Q: A tryptophan sits on one of the helices that form this binding site. What is the protein, and what is the binder?

A: The target is an SprT-like domain-containing protein from Azospirillum, possibly a single domain of it. The minibinder has 77 residues and meets it with two helices. All structures and binding effects here are computed predictions, not laboratory measurements.

Target: MRVANGDSPARTEAKRKAVELVERLPDFIRVGPFDFAILRMDSIRAQEEHKFGFFSATGGEIAIQAEFAHPTKAADTLVHEISHAIFWAYGIEDGDKEERIVNVTASAWCQVYRDNPWLLGWLSEALTGPTALVVKGPLSGLGDVQPGSVTYRPEGMR

Starting binder: MSAKEKFKKAFKKFKKAFLKFQSYMKQFGKALEEGKSEEELEELAQKAKETFEELARLVPEVIKRDAEYKKEEEAKQ

Predicted starting complex, target first:
């Protein structure tokens, strides 16, 4: 649960970002003809189960840990659990030929991206480094206005 | 080139990008569990990001070619 001494500012920010991203996941994800609830596990539960996430066909759920150490691991976990849902929803079995697995998986992932427009953006944000953050919101444009005073000064630095 | 062949070409590119993406994400998870340096973790995360961006660019093409291929198959009826 608690990370050992030596967490850098970068790791602290990575943990914060990962928590925020997981909190912003939608309530459901469509995989094939099915909707699966997206659930968050607290860190204690995740540690007890030795899992970052799970897929439950019977429960209609994809669960992932609420507190990852890094956004990339959160993305990895979500992709992994969606893959389990794809295998179940599209009837992919361990004994299937590689060609069938590849063809069905490719089609299923395209459908998941089509049916869940939020997903590509979420993954892109999870995989963006801290120094490349793009801030979006109602206040993002504030302070960008320069009155005519700039035209008076710029090239006349002298 | 037929709709089938266009789909196969687009799919081949998508598969390659997706497998690379999965590989880097798995390597990142393993490195994190093993307590690797922040520099190593950031390098793996950056590679995962780069392969994801390639994958994301390919998704619309694969979807388009799949639809075209299905239409061509239906026209055989």
């Amino acid at each position: 649960m608690r990370v050992a001494n030596g967490d850098s500012p970068a790791r602290t920010e990575a943990k914060r970002k990962a928590v925020e991203l997981v909190e912003r996941l939608p309530d459901f994800i469509r995989v094939g003809p099915f909707d699966f609830a997206i659930l968050r596990m607290d860190s204690i539960r995740a540690q007890e189960e030795h899992k970052f996430g799970f897929f439950s066909a019977t429960g209609g759920e994809i669960a992932i840990q609420a507190e990852f150490a890094h956004p990339t691991k959160a993305a990895d976990t979500l992709v992994h659990e969606i893959s389990h849902a794809i295998f179940w929803a599209y009837g992919i079995e361990d004994g299937d030929k590689e060609e069938r697995i590849v063809n069905v998986t490719a089609s299923a992932w395209c459908q998941v991206y089509r049916d869940n427009p939020w997903l590509l953006g979420w993954l892109s944000e999870a995989l963006t480094g801290p120094t490349a953050l793009v801030v979006k919101g109602p206040l993002s444009g504030l302070g960008d206005v320069q009155p005519g005073s700039v035209t008076y000064r710029p090239e006349g630095m002298r | 080139m037929s709709a089938k062949e266009k789909f196969k070409k687009a799919f081949k590119k998508f598969k390659k990008a997706f497998l690379k993406f999965q590989s880097y994400m798995k390597q990142f998870g393993k490195a994190l569990e093993e307590g690797k340096s922040e520099e190593e973790l950031e390098e793996l995360a950056q590679k995962a990001k780069e392969t994801f961006e390639e994958l994301a660019r390919l998704v619309p093409e694969v979807i388009k070619r799949d639809a075209e291929y299905k239409k061509e198959e239906e026209a055989k009826q």

Q: The first round makes p.Glu38Asp and p.Glu42Ala in the binder's second helix. What happens?

A: Predicted affinity is about the same, so the starting design remains the current lead. Asp38 keeps the salt bridge to target Arg11 but loses the hydrogen bond to Ser8. Both new residues touch target Leu133, and binder Leu55 reaches target Tyr113, to no net effect.

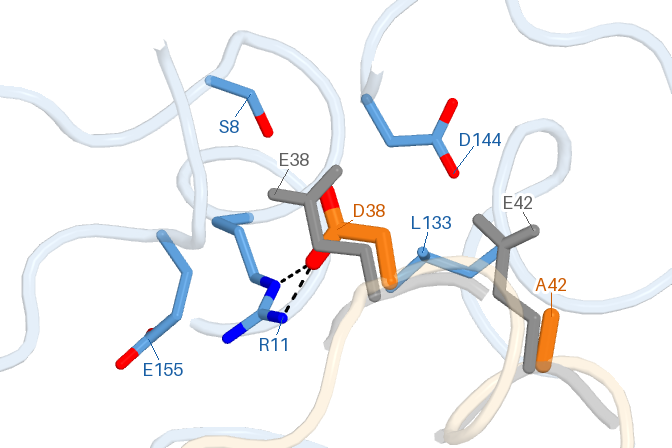
The replacements p.Glu38Asp and p.Glu42Ala near target Ser8, Arg11 and Leu133, with old side chains gray, new ones orange and target residues blue. These views use one predicted model apiece and draw its polar contacts as dashes; the description keeps to bonds found in a majority of the models.

Q: What about p.Leu32Lys in the first helix with p.Val59Asn in the second?

A: The modelled interaction gets weaker. In the current lead, Leu32 lies against target Lys73 and Val59 against Tyr113. The variant has no reliable placement, but a positive charge beside a lysine, or an amide in place of a greasy contact, could be responsible.

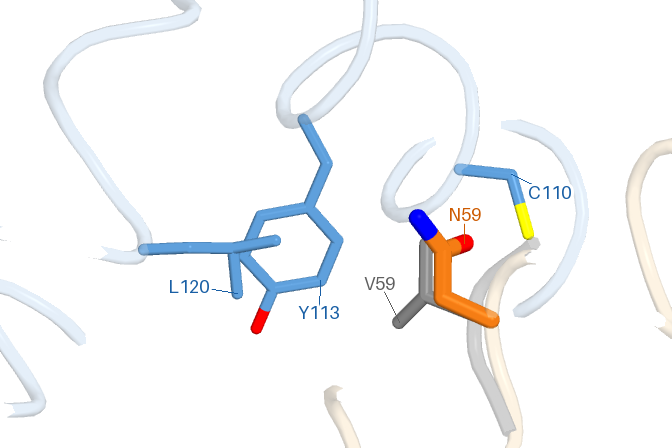
The replacement p.Val59Asn laid onto the earlier pose, with target Cys110, Tyr113 and Leu120.

Q: And p.Phe11Tyr with p.Phe14Ala, both in the first helix?

A: Computed binding goes down. Both phenylalanines rest on target Ala106 in the current lead. Adding a hydroxyl to one and removing the other's ring may spoil that nonpolar packing, though the variant's pose is too uncertain to tell.

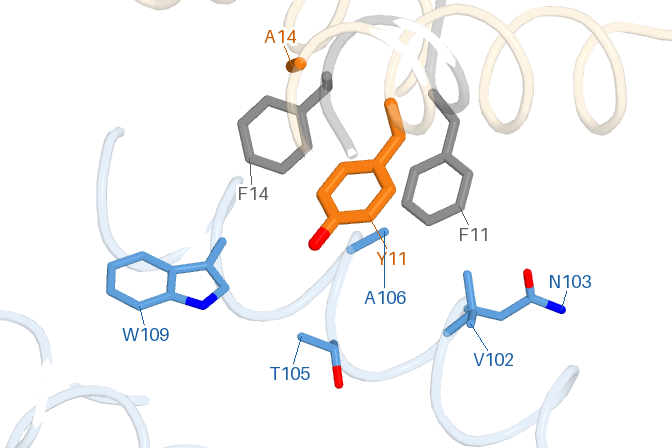
The replacements p.Phe11Tyr and p.Phe14Ala near target Val102, Ala106 and Trp109.

Q: How do p.Phe18Ile and p.Phe28Leu, in the same helix, fare?

A: They bring a predicted loss, again without a dependable pose. Phe18 normally meets target Trp109, and Phe28 meets His70 and Thr72. Smaller aliphatic side chains may fit these aromatic neighbours less well than flat rings do.

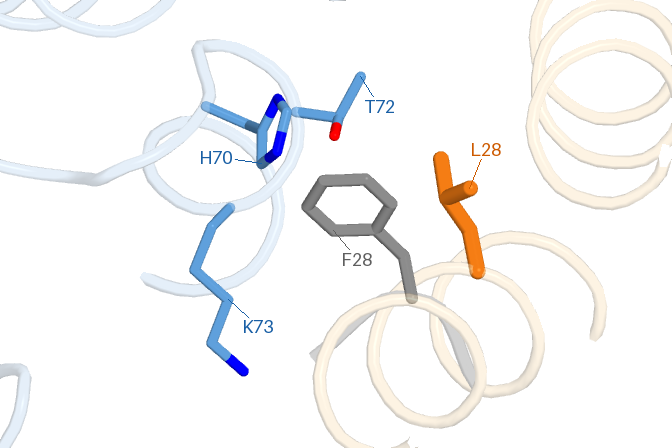
The replacement p.Phe28Leu beside target His70, Thr72 and Lys73.

Q: Next come p.Met25Leu in the first helix and p.Val59Phe in the second. What changes?

A: Predicted affinity rises sharply, and this becomes the current lead. Leu25 covers target Ala75, Asp76 and Val79, as methionine did. Where valine reached only Tyr113, Phe59 also contacts target Cys110, Arg114 and Leu120. The ring plausibly fills a largely hydrophobic patch, although the pair shares the credit.

Elsewhere, binder Gln22 gains a hydrogen bond to target Ser83 and Leu55 meets Tyr113, while binder Phe14 and Val62 lose Ala106 and Cys110, respectively.

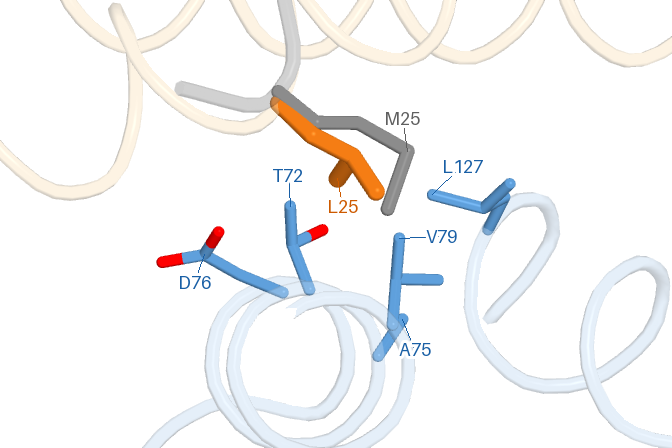
The replacement p.Met25Leu among target Ala75, Asp76, Val79 and Leu127.

Q: What follows from p.Glu38Asp with p.Ala56Phe, both in the second helix?

A: There is a large predicted loss. Asp38 forms a salt bridge to target Arg11, where this lead's Glu38 has no lasting contact. Phe56 presses on target Leu120, which alanine only grazes. These added contacts do not explain the drop, though the ring may be too bulky.

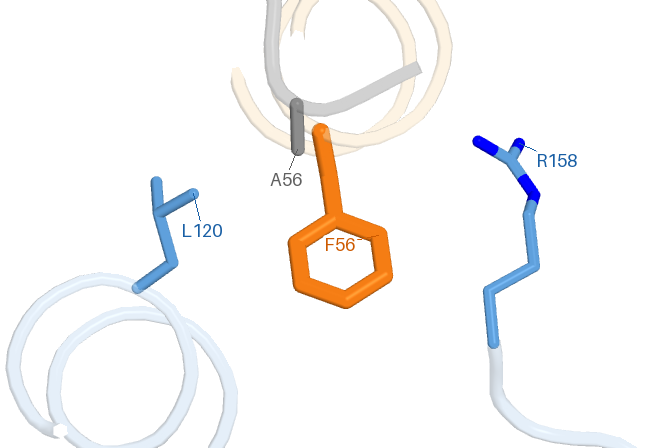
The replacement p.Ala56Phe with target Leu120 and Arg158.

Q: And p.Ala56Ile alone?

A: Predicted affinity is far lower. Ile56 contacts target Leu139 and Leu142 instead of brushing Leu120, and binder Leu55 loses Tyr113. Both larger side chains at 56 fare badly, suggesting that a small one lets the helix sit properly.

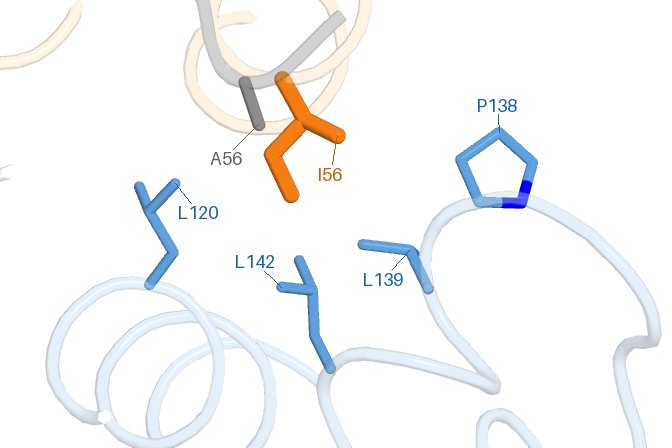
The replacement p.Ala56Ile near target Leu120, Leu139 and Leu142.

Q: What do p.Glu42Arg and p.Phe52Trp do in that helix?

A: The modelled interaction gets much weaker, and no trustworthy pose emerges. Glu42 has no stable partner in the current lead, but binder Phe52 nestles among target Leu120, Leu123, Ser124 and Leu127. Tryptophan may overfill that space, although the charge reversal could also contribute.

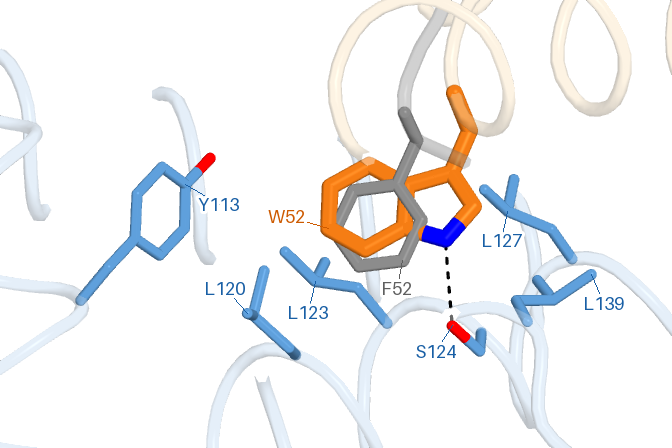
The replacement p.Phe52Trp with target Leu120, Leu123, Ser124 and Leu127.

Q: Back in the first helix, what about p.Leu19Met with p.Lys26Ser?

A: Computed binding goes up greatly, and both are carried into the current lead. Met19 rests on target Val102 as leucine did. Ser26, like the lysine, only skims target Asp76, and it also grazes Arg158.

The pose moves: binder Phe18 gains target Ala106, Glu33 gains Lys73, and Gln22 loses its bond to Ser83. The replaced residues' own contacts explain little, so the benefit may come from this reseating.

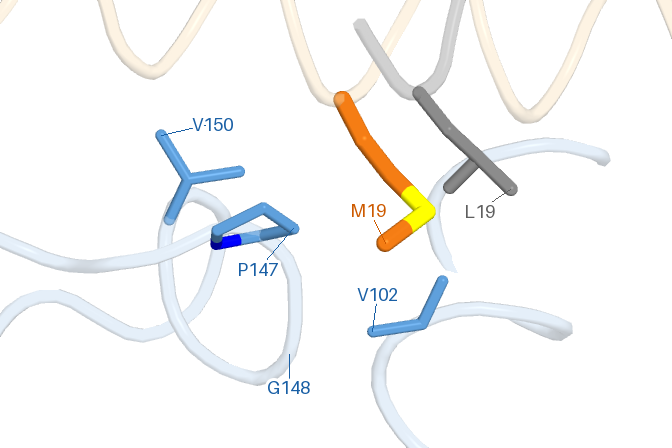
The replacement p.Leu19Met beside target Val102.

Q: What does p.Phe18His do by itself?

A: It gives a predicted gain and joins the current lead. Phe18 lay against target Thr105, Ala106 and Trp109. His18 keeps Trp109 and both touches and hydrogen-bonds to Tyr113, so a ring with polar nitrogens seems to suit these aromatic neighbours. As the binder shifts, its Phe21 and Gln22 reach target Val79, and Gln22 regains the Ser83 bond.

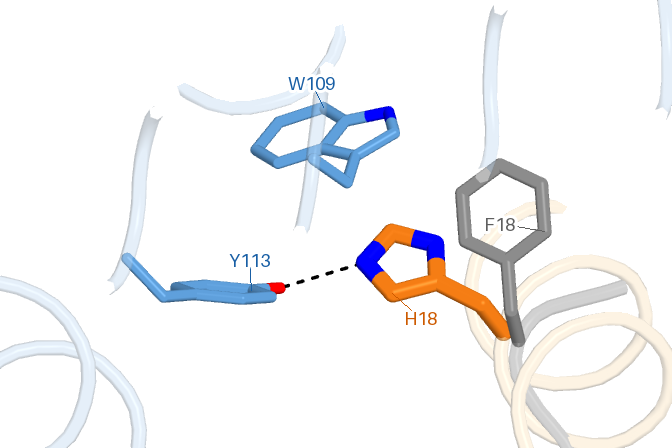
The replacement p.Phe18His with target Trp109 and Tyr113.

Q: And p.Glu42Ala alone, in the second helix?

A: Predicted affinity holds steady, and the current lead stays. Glu42 only brushes target Val134, and alanine has no persistent contact in the shifted pose. The glutamate appears to contribute little.

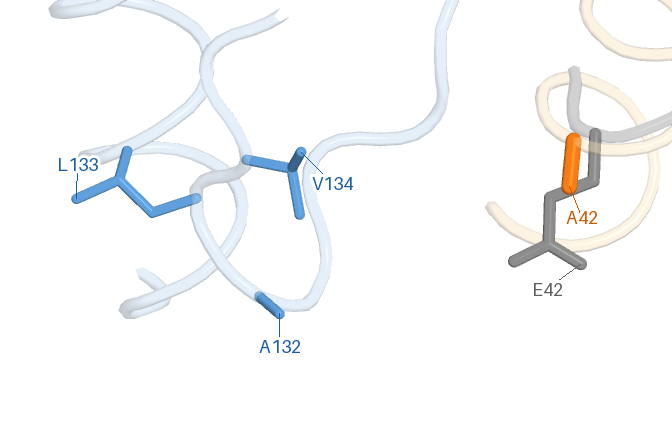
The replacement p.Glu42Ala near target Ala132, Leu133 and Val134.

Q: How about p.Phe52Ile with p.Lys70Asn, in the same helix?

A: Predicted affinity falls. Ile52 keeps target Leu123, Ser124 and Leu127 but misses Leu120, and binder Leu55 loses Tyr113. Position 70 has no steady partner either way, so an underfilled space at 52 is the likelier cause. New contacts from binder Phe21 to Leu123 and Ala48 to Leu127, and a salt bridge from Asp66 to target Arg114, do not compensate.

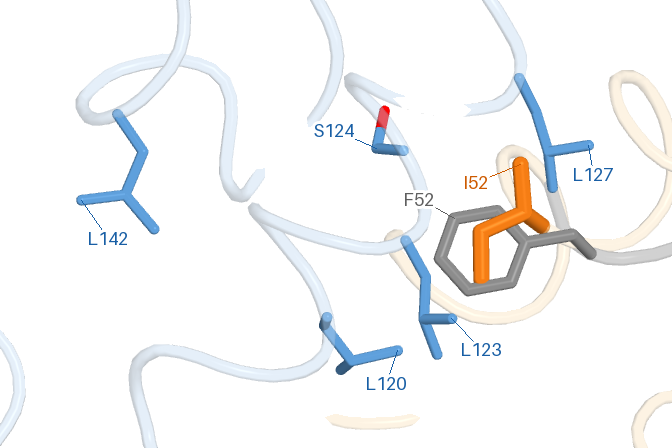
The replacement p.Phe52Ile among target Leu120, Leu123, Ser124 and Leu127.

Q: What comes of p.Phe14Met in the first helix with p.Asp66Glu in the second?

A: The modelled interaction gets weaker. Met14 touches target Cys110 and Tyr113, as Phe14 does in the current lead, and Glu66 adds a salt bridge to Arg114 that aspartate lacks. Binder His18 gains a hydrogen bond to target Trp109 as Gln22 loses one, Phe21 trades Val79 for Leu123, and Phe59 loses Cys110. A rigid ring at 14 may support this packing better than a flexible chain.

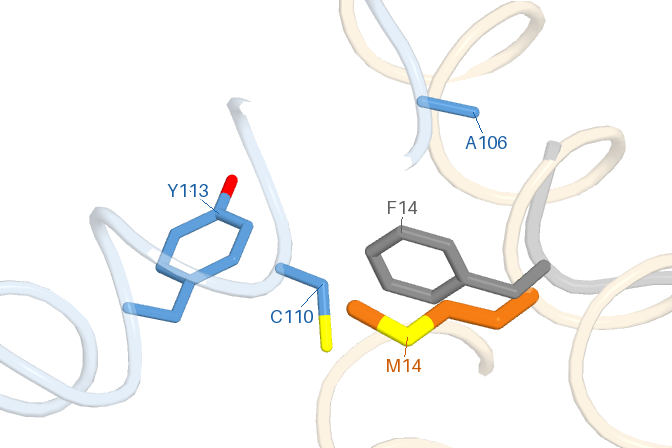
The replacement p.Phe14Met with target Ala106, Cys110 and Tyr113.

Q: And p.Glu53His with p.Phe59Ile, both in the second helix?

A: Computed binding goes down. Ile59 retains target Tyr113 and Leu120 but gives up Cys110 and Arg114, while His53 loses only a glancing contact with Thr128. The pose shifts, and binder Phe21 leaves target Val79. The reduced reach at 59 is the more plausible cause.

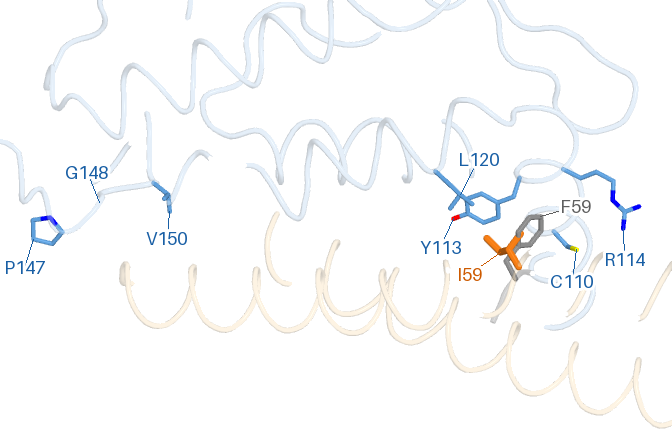
The replacement p.Phe59Ile near target Cys110, Tyr113, Arg114 and Leu120.

Q: What about p.Glu42Tyr with p.Glu53Lys, also in that helix?

A: Predicted affinity is essentially unchanged, so neither is kept. The binder moves, and Tyr42 rests on target Val135 where glutamate grazed Val134. Lys53 skims Thr128, as its predecessor did. Both positions seem peripheral enough to tolerate very different chemistry.

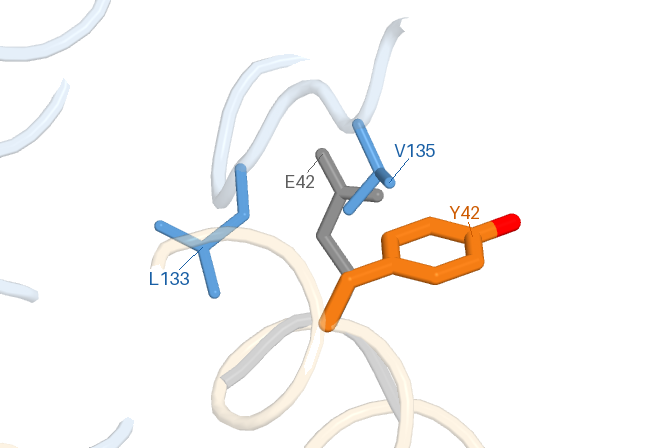
The replacement p.Glu42Tyr beside target Leu133 and Val135.

Q: And p.Glu38Gln?

A: Computed binding stays about level, and the current lead stands. The pose shifts, and neutral Gln38 loses the salt bridge to target Arg11 without finding another steady partner. That ion pair apparently adds little.

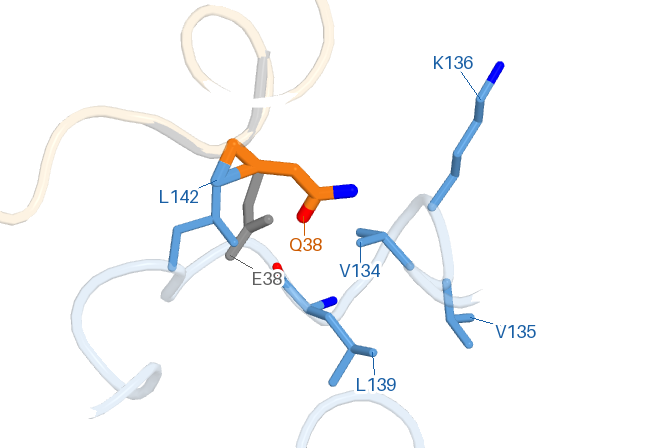
The replacement p.Glu38Gln with target Val134, Val135 and Lys136.

Q: Which design comes out best overall?

A: The one carrying p.Phe18His, p.Leu19Met, p.Met25Leu, p.Lys26Ser and p.Val59Phe. Its predicted affinity is far higher than that of the starting design, and its interface is modelled with confidence.

Final binder: MSAKEKFKKAFKKFKKAHMKFQSYLSQFGKALEEGKSEEELEELAQKAKETFEELARLFPEVIKRDAEYKKEEEAKQ

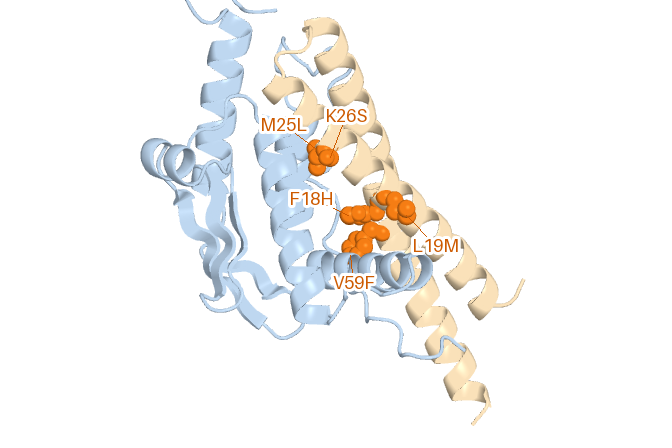
The final complex, with the target pale blue, the binder pale orange and side chains that differ from the start as orange spheres.

Q: What does this target want from a binder?

A: The predictions favor a mostly hydrophobic face with well-sized rings. On the second helix, that means Phe52 among target Leu120, Leu123 and Leu127, Phe59 across Cys110, Tyr113 and Arg114, and a small alanine at 56.

On the first helix, they favor His18 against target Trp109 and Tyr113, with Gln22 hydrogen-bonding to Ser83 and Trp109. The best design also keeps phenylalanines at 11, 14, 21 and 28, nonpolar Met19, Leu25 and Leu32, and a small Ser26, though none of these is tested alone.

The predictions argue against bulk at binder position 56 and, from paired replacements, against resizing Phe52 or giving up the rings at 14 and 59. Binder positions 38, 42 and 53 look tolerant, and salt bridges to target Arg11 or Arg114 do not appear to make up for poorer packing.